Client: How does a binder grip a surface where greasy side chains lie among charged ones? That is the problem at this site on a helix-turn-helix family protein from Paraburkholderia.

The target sequence is: MSASLKGPDPSTPLVSLRDVLAFNVRSYRVAKMLSQEQLGFAAGLDRTFVSQVERARVNVSVDNIERLAVALDVAGSDLLKVPHPE

The starting minibinder, 91 residues long, is: SYEERERSYMEAILPLFLIARKHFEEGSPESLRRAALAFGRFATLSARAARELGMSVEELLRKVAERYGSMSLEEARELARRVDEYMARQQ

Modelled complex:
Amino acid sequence: MSASLKGPDPSTPLVSLRDVLAFNVRSYRVAKMLSQEQLGFAAGLDRTFVSQVERARVNVSVDNIERLAVALDVAGSDLLKVPHPE
Amino acid sequence: SYEERERSYMEAILPLFLIARKHFEEGSPESLRRAALAFGRFATLSARAARELGMSVEELLRKVAERYGSMSLEEARELARRVDEYMARQQ
């Protein structure tokens, strides 16, 4: 199984909203069994851009958050919600 | 390879269709908005995939239907009509 299908480390410190978005996009993507390439296809975004989102290395527009949310079948607010520890 | 790319496209196309159908079935105003967005992505991705794979959209969607069995070309056409009707009412 490739590293791209491994969920985020639940102990990852989430300091910025970019960190929160990165964590949530990766978490939902892996839960849907989608590769970064497949999420990119579904959202109309390059695989490289998806990779940068998941690494918290890029500013993500509201429109691109919506594209990701549609592809992952979640609300845009779910992507920006700080995950709670279980 | 061409076969890996074809499969990757088909695996991204099918969930978008299913998301759109689910939200049309739910029918609330918010669900209908989400259905239209998901169907738009489905249609755009299908057209791009068909172009890059050298086939028609109809041929591609028929392959998706045959491989997975959870959608049909007739259903995709019906959802397209429903999206058109929904969009006309928003205008």

Consultant: It has to cover the nonpolar groups while giving nearby charges suitable partners. Here the binder's first two helices face the target's Phe41, Ala42 and Val70, along with its acidic Glu66 and Asp73. Nothing we discuss has been made or tested, and all structures and binding effects are predictions.

Client: Is the L37R variant worth pursuing for binding?

Consultant: No, it is predicted to bind worse. The binder's Leu37, in helix 2, rests on the target's Val70. Arginine keeps that contact and adds a salt bridge to the target's Glu66, but binder Arg34 loses its bridge to target Asp73. The new ion pair may not repay that loss, so leucine stays.

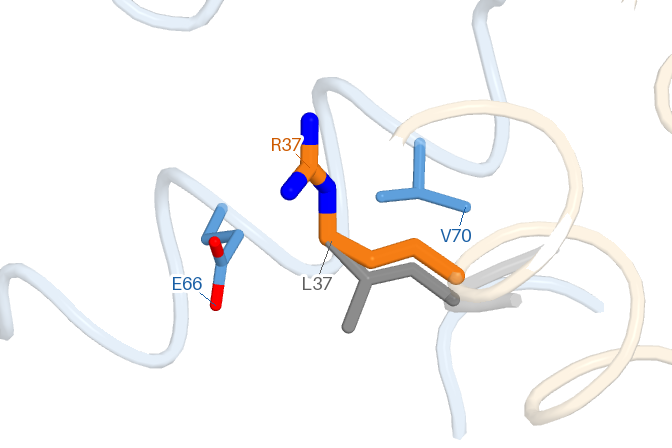
L37R beside the target's Glu66 and Val70, with the old side chain gray, the new one orange and target residues blue. In every panel, a dashed line is a polar contact in that particular model; the text counts only contacts that most of the models share.

Client: Do E11Q and L16F together disrupt association with the target?

Consultant: Yes, predicted association is severely disrupted. In the starting binder's helix 1, Glu11 hydrogen-bonds to the target's Gln38 and Leu16 lies against its Ala42. The variant cannot be placed reliably on the target. A ring might crowd Ala42, but neither change can be blamed alone, and both are dropped.

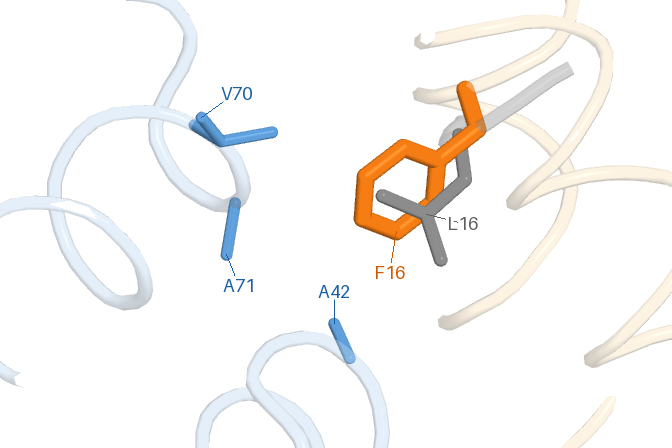
L16F with the target's Ala42, Val70 and Ala71.

Client: How would you describe the impact of Y9P on binding?

Consultant: Strongly negative, most likely. The binder's Tyr9 leans on the target's Phe41, and with proline no dependable bound arrangement emerges. Proline removes the ring and lacks the backbone NH that a helix uses for hydrogen bonding, so it may distort helix 1. The starting sequence remains the best design so far.

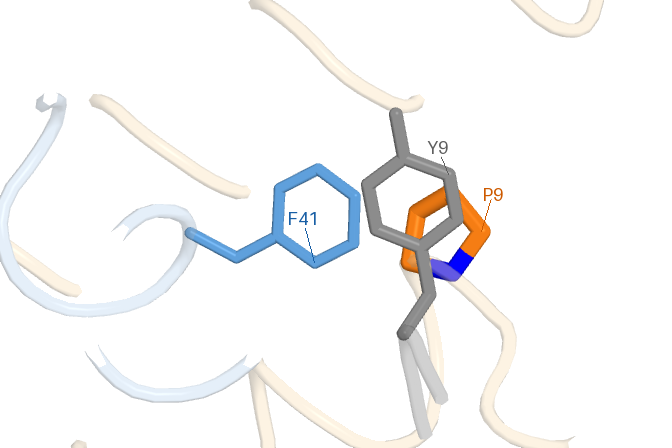
Y9P and the target's Phe41.

Client: Would you expect L45A to destabilise the complex?

Consultant: No, the complex is predicted to be stabilised. At binder position 45, in helix 2, both leucine and alanine touch the target's Phe41. With alanine, the binder's Ile13 and Ala49 reach that ring too, which suggests that trimming the leucine lets its neighbours settle closer. This becomes the best design so far.

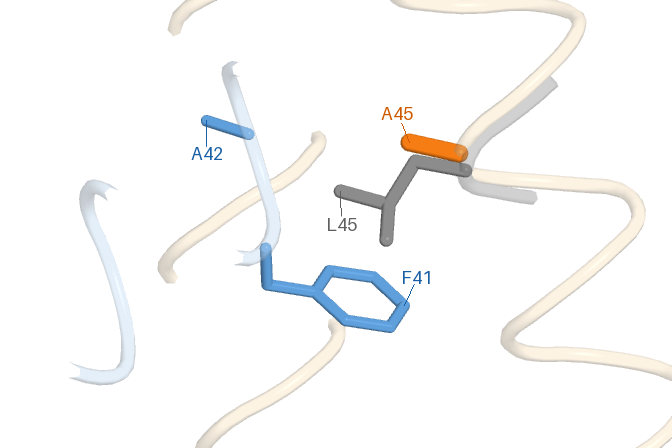
L45A near the target's Phe41 and Ala42.

Client: Predict the outcome of adding Y9M and A49L.

Consultant: Complex formation is predicted to be favoured. Where the binder's Tyr9 meets just Phe41 on the target, flexible methionine also lies along Glu37 and Gln38. Binder Leu49, in helix 2, offers Phe41 more nonpolar surface than alanine does. The pair wins even though binder Glu11 loses its hydrogen bond to Gln38 and binder Ala12 leaves Phe41. The credit cannot be divided, and both changes join Ala45.

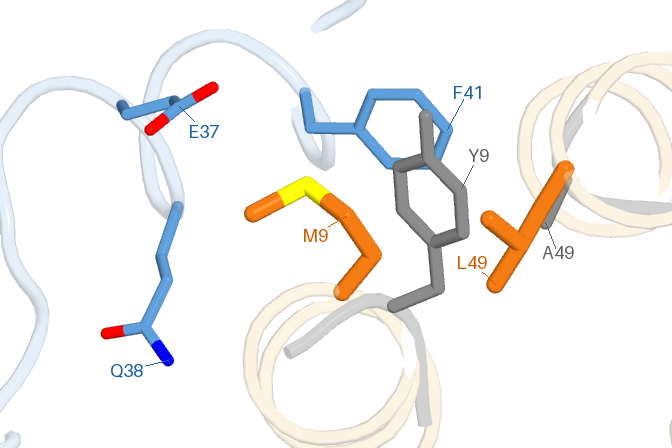
Y9M and A49L with the target's Glu37, Gln38 and Phe41.

Client: Is L37H worth pursuing on that background?

Consultant: No, its modelled binding is weaker. The binder's Leu37 now nestles against the target's Glu66 and Val70. Histidine keeps the Val70 contact and hydrogen-bonds to Glu66 instead. As with arginine, the polar interaction brings no benefit, perhaps because leucine suits the neighbouring valine better. Leu37 is kept.

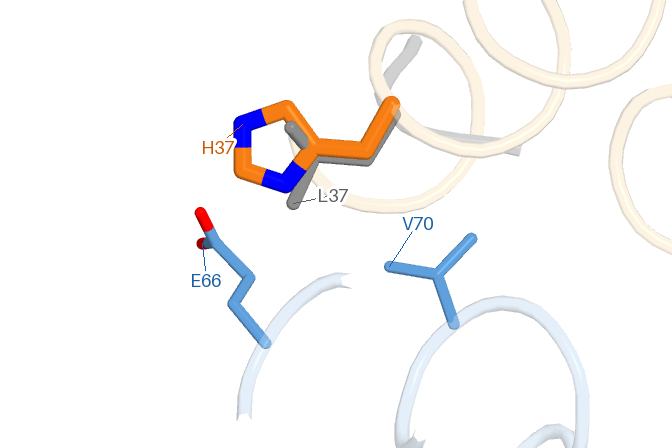
L37H beside the target's Glu66 and Val70.

Client: Does R5M disrupt association?

Consultant: Yes, the predicted disruption is large. Arg5, early in the binder's helix 1, forms a salt bridge with the target's Glu37, while methionine finds no lasting partner. Binder Arg41 also slips off target Val70. These losses accompany the drop without establishing its cause. Arg5 stays.

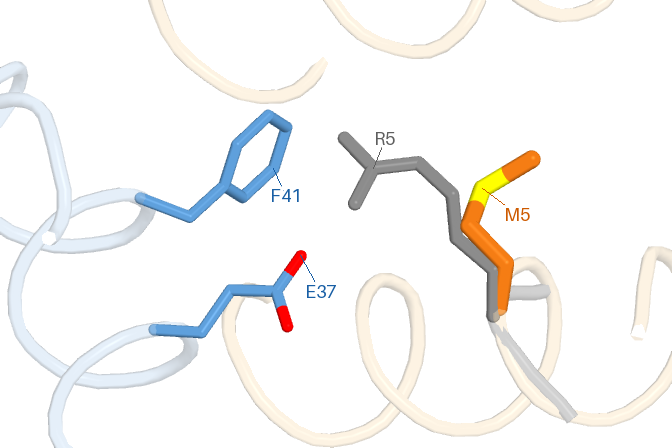
R5M with the target's Glu37 and Phe41.

Client: What impact would L49W have on binding?

Consultant: A large negative one, most likely. Tryptophan touches the target's Phe41, as the binder's Leu49 does. Binder Ser8 and Ala12 gain contact with that ring, and binder Arg34 bonds to the backbone of target Asp73. However, Ser8 loses its hydrogen bonds to target Gln38, and binder Met9 leaves target Glu37. The bulky indole may push helix 1 out of position, so leucine remains.

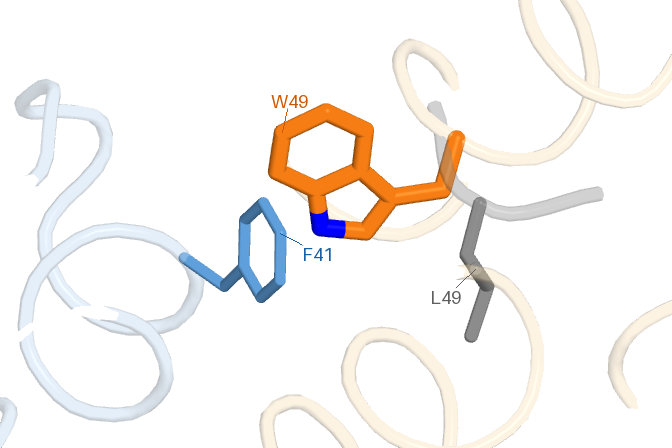
L49W against the target's Phe41.

Client: Would you expect A45N to destabilise the complex?

Consultant: Yes, the predicted complex is less stable. Asparagine keeps the contact that the binder's Ala45 makes with target Phe41 and hydrogen-bonds to the backbone of Phe41 and Ala42. Binder Ala12 also meets the ring. Yet binder Arg41 loses its own bond to the Ala42 backbone and its contact with target Val70, while binder Met9 leaves target Gln38. The short amide may compete with Arg41, and alanine is kept.

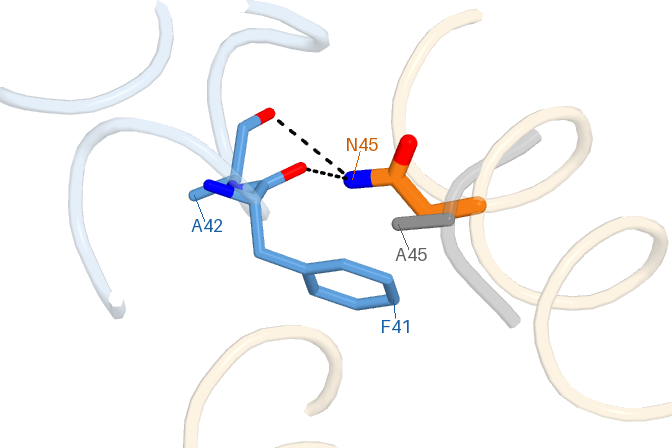
A45N with the target's Phe41 and Ala42.

Client: Predict what L49F does to complex formation.

Consultant: It is predicted to be strongly disfavoured. Phenylalanine preserves the contact between binder position 49 and the target's Phe41. The binder's Ser8 and Ala12 move onto that ring, and its Glu11 bonds to target Gln38. But Ser8 lets go of Gln38, and the salt bridge from binder Arg5 to target Glu37 breaks. The resemblance to tryptophan suggests that aromatic rings fit poorly here, so Leu49 stays.

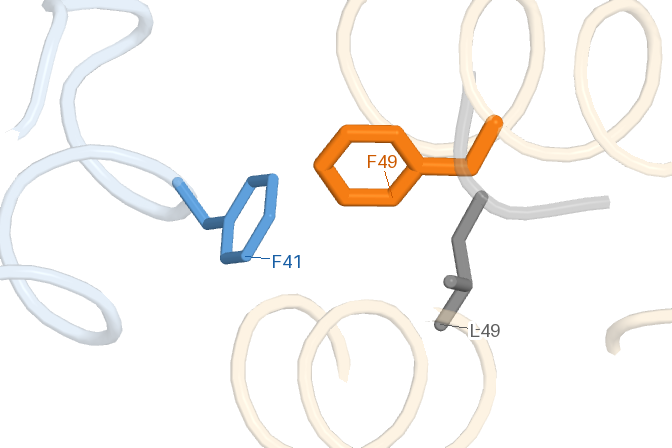
L49F against the target's Phe41.

Client: Is P15M worth pursuing?

Consultant: Yes, it is expected to bind better. The binder's Pro15 sits in helix 1 with no consistent target contact, whereas methionine reaches Leu34 in a target loop. Binder Arg5 packs more against target Glu37. At target Gln38, binder Ser8 gains packing and Glu11 regains its hydrogen bond, though Ala12 withdraws. The new nonpolar contact and a more regular helix could both help. Met15 joins Met9, Ala45 and Leu49 in the best design so far.

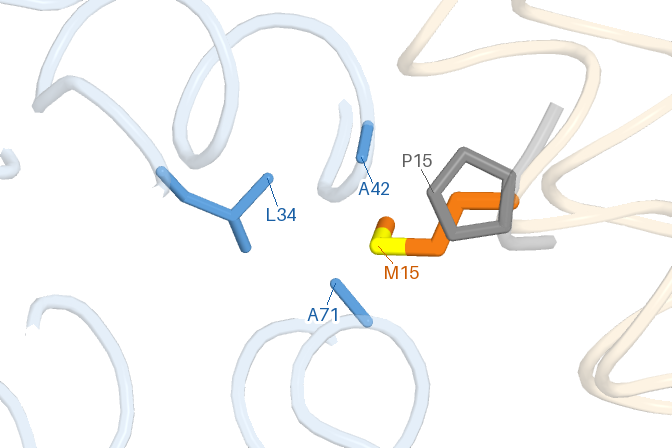
P15M with the target's Leu34, Ala42 and Ala71.

Client: Does R33Y disrupt association?

Consultant: No, predicted association is essentially unaffected. The salt bridge from Arg33, in the binder's helix 2, to the target's Glu66 becomes a tyrosine hydrogen bond. A neutral donor seems adequate here, but with no gain, arginine is retained.

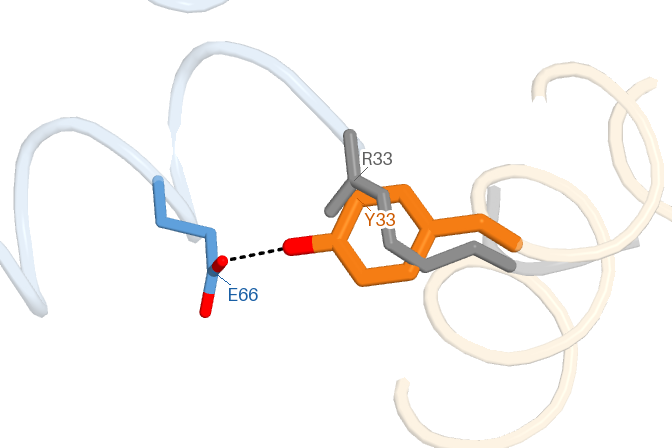
R33Y and the target's Glu66.

Client: How would you describe the impact of M9V with L37F?

Consultant: Negative, most likely. Binder Val9 touches the target's Phe41 but gives up methionine's contacts with Glu37 and Gln38. Binder Phe37 adds the target's Arg67 to leucine's partners, Glu66 and Val70. Meanwhile the binder's Ala12 and Leu49 both leave Phe41. Poorer coverage of that ring is a plausible cause, though either change could be responsible. Neither is kept.

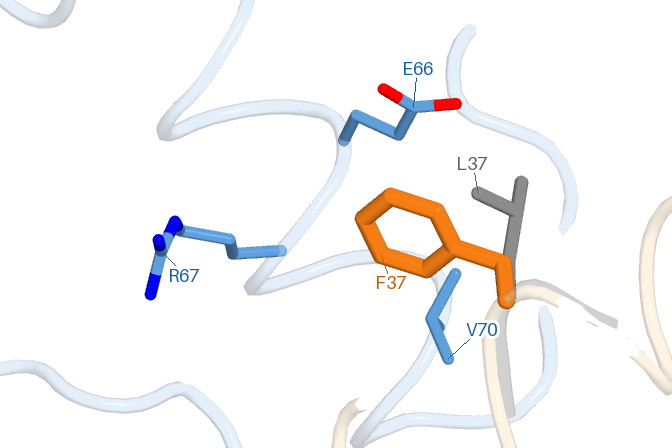
L37F with the target's Glu66, Arg67 and Val70.

Client: Would M9F destabilise the complex?

Consultant: No, predicted stability stays about the same. Phenylalanine at binder position 9 keeps the target's Glu37 and Phe41 but misses Gln38, and binder Arg5 loses some packing on Glu37. A large nonpolar ring apparently does much the same job as methionine, which stays.

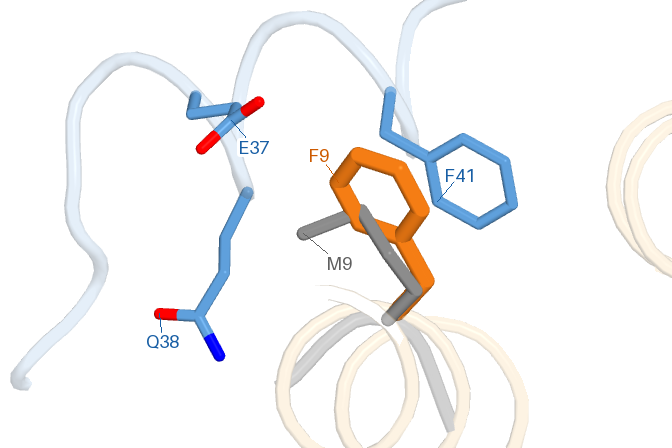
M9F beside the target's Glu37, Gln38 and Phe41.

Client: Predict the outcome of M9Y with A45L.

Consultant: Complex formation is predicted to be disfavoured. Both restored starting residues touch the target's Phe41, but binder Tyr9 lacks methionine's reach to target Glu37 and Gln38. The binder's Arg5 and Ser8 shift onto Phe41, losing the Glu37 salt bridge and a backbone hydrogen bond to Gln38, while its Ala12 meets target Ala42. This fits the earlier benefit of trimming Leu45 without isolating it. Both changes are set aside.

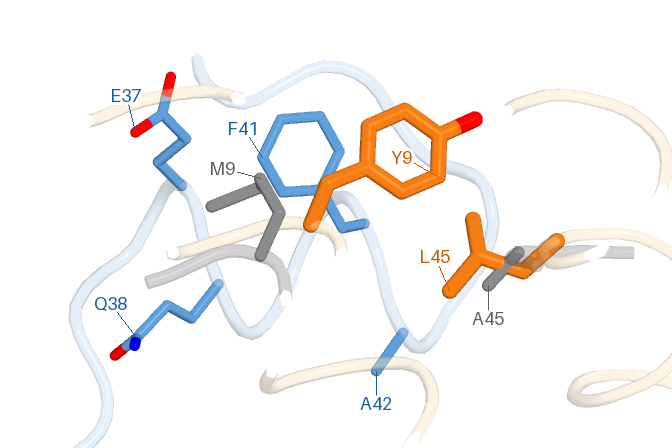
M9Y and A45L with the target's Glu37, Gln38, Phe41 and Ala42.

Client: Is A45Q worth pursuing?

Consultant: Not for binding, which is predicted to be about unchanged. Binder Gln45 touches the target's Phe41, as alanine does, and hydrogen-bonds to its backbone, while binder Arg41 gains contact with target Ala42. Size alone therefore cannot explain this position. Glutamine's longer, flexible chain may fit where leucine and asparagine, which branch earlier, fit less well. Ala45 stays.

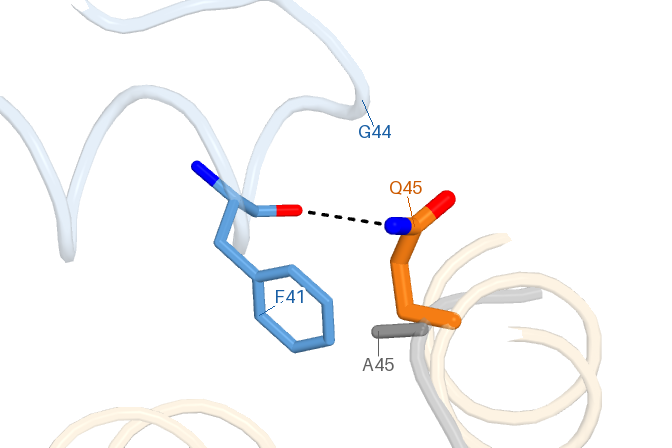
A45Q near the target's Phe41 and Gly44.

Client: Does R5E disrupt association?

Consultant: No, the computed association barely differs. The binder's Arg5 packs and forms a salt bridge with the target's Glu37, and glutamate instead puts like charges close together. The contacts do not explain this tolerance. It does suggest that the bridge is dispensable in this design, so its loss is a doubtful explanation for R5M. Arginine is retained.

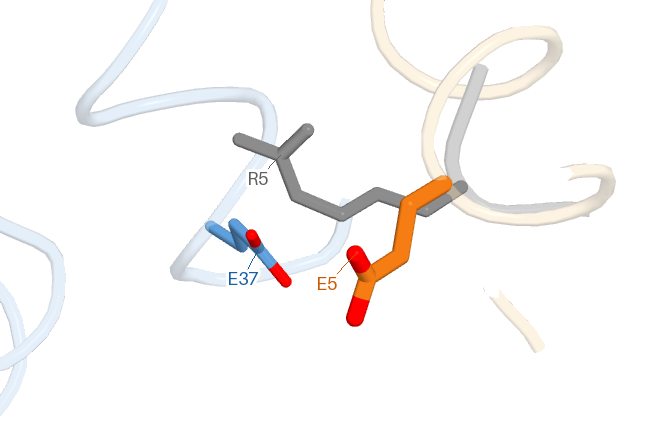
R5E and the target's Glu37.

Client: What is the impact of I19R together with A45Q?

Consultant: Negative, most likely. The binder's Ile19, in helix 1, rests against the target's Asp73. Arginine keeps that contact and bonds to the backbone of target Ala71, but brings its positive charge near target Lys32. Binder Gln45 again touches target Phe41 and bonds to its backbone, with binder Arg41 meeting target Ala42. Since A45Q alone is neutral, I19R is the likelier cause, perhaps through charge repulsion. Neither is kept.

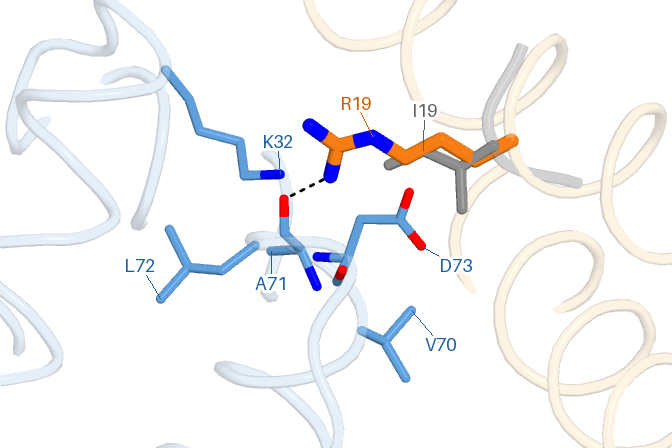
I19R with the target's Lys32, Val70, Ala71, Leu72 and Asp73.

Client: Which design is best overall?

Consultant: The one carrying Y9M, P15M, L45A and A49L, which has a confidently modelled interface and is predicted to bind far better than the start.

Its sequence is: SYEERERSMMEAILMLFLIARKHFEEGSPESLRRAALAFGRFATASARLARELGMSVEELLRKVAERYGSMSLEEARELARRVDEYMARQQ

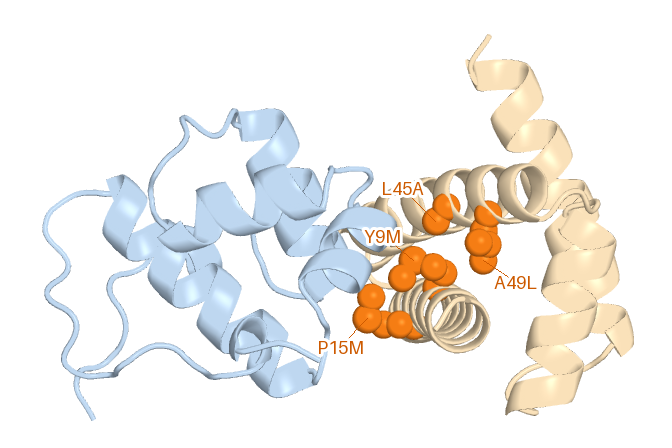
The whole final complex, with the target pale blue, the binder pale orange and side chains that differ from the start as orange spheres.

Client: What does this target want from a binder?

Consultant: The predictions favour a close nonpolar fit around the target's Phe41, supplied by the binder's Met9, Ala12, Ile13, Ala45 and Leu49, with Arg48 alongside. Position 9 suits methionine or phenylalanine, 45 suits alanine or glutamine, and 49 suits leucine over aromatic rings. They also favour binder Met15 reaching target Leu34 and binder Leu37 covering target Val70.

Around this core, the binder's Ser8 and Glu11 hydrogen-bond to target Gln38, and its Lys22, His23 and Arg34 engage target Asp73, though none is changed alone. Binder position 33 can meet target Glu66 with a charged or neutral donor.

In the binder, the predictions argue against proline at 9 or 15, methionine at 5, arginine or histidine at 37, leucine or asparagine at 45, and probably arginine at 19. An added hydrogen bond or salt bridge is no guarantee of better predicted binding, especially when neighbouring contacts are lost.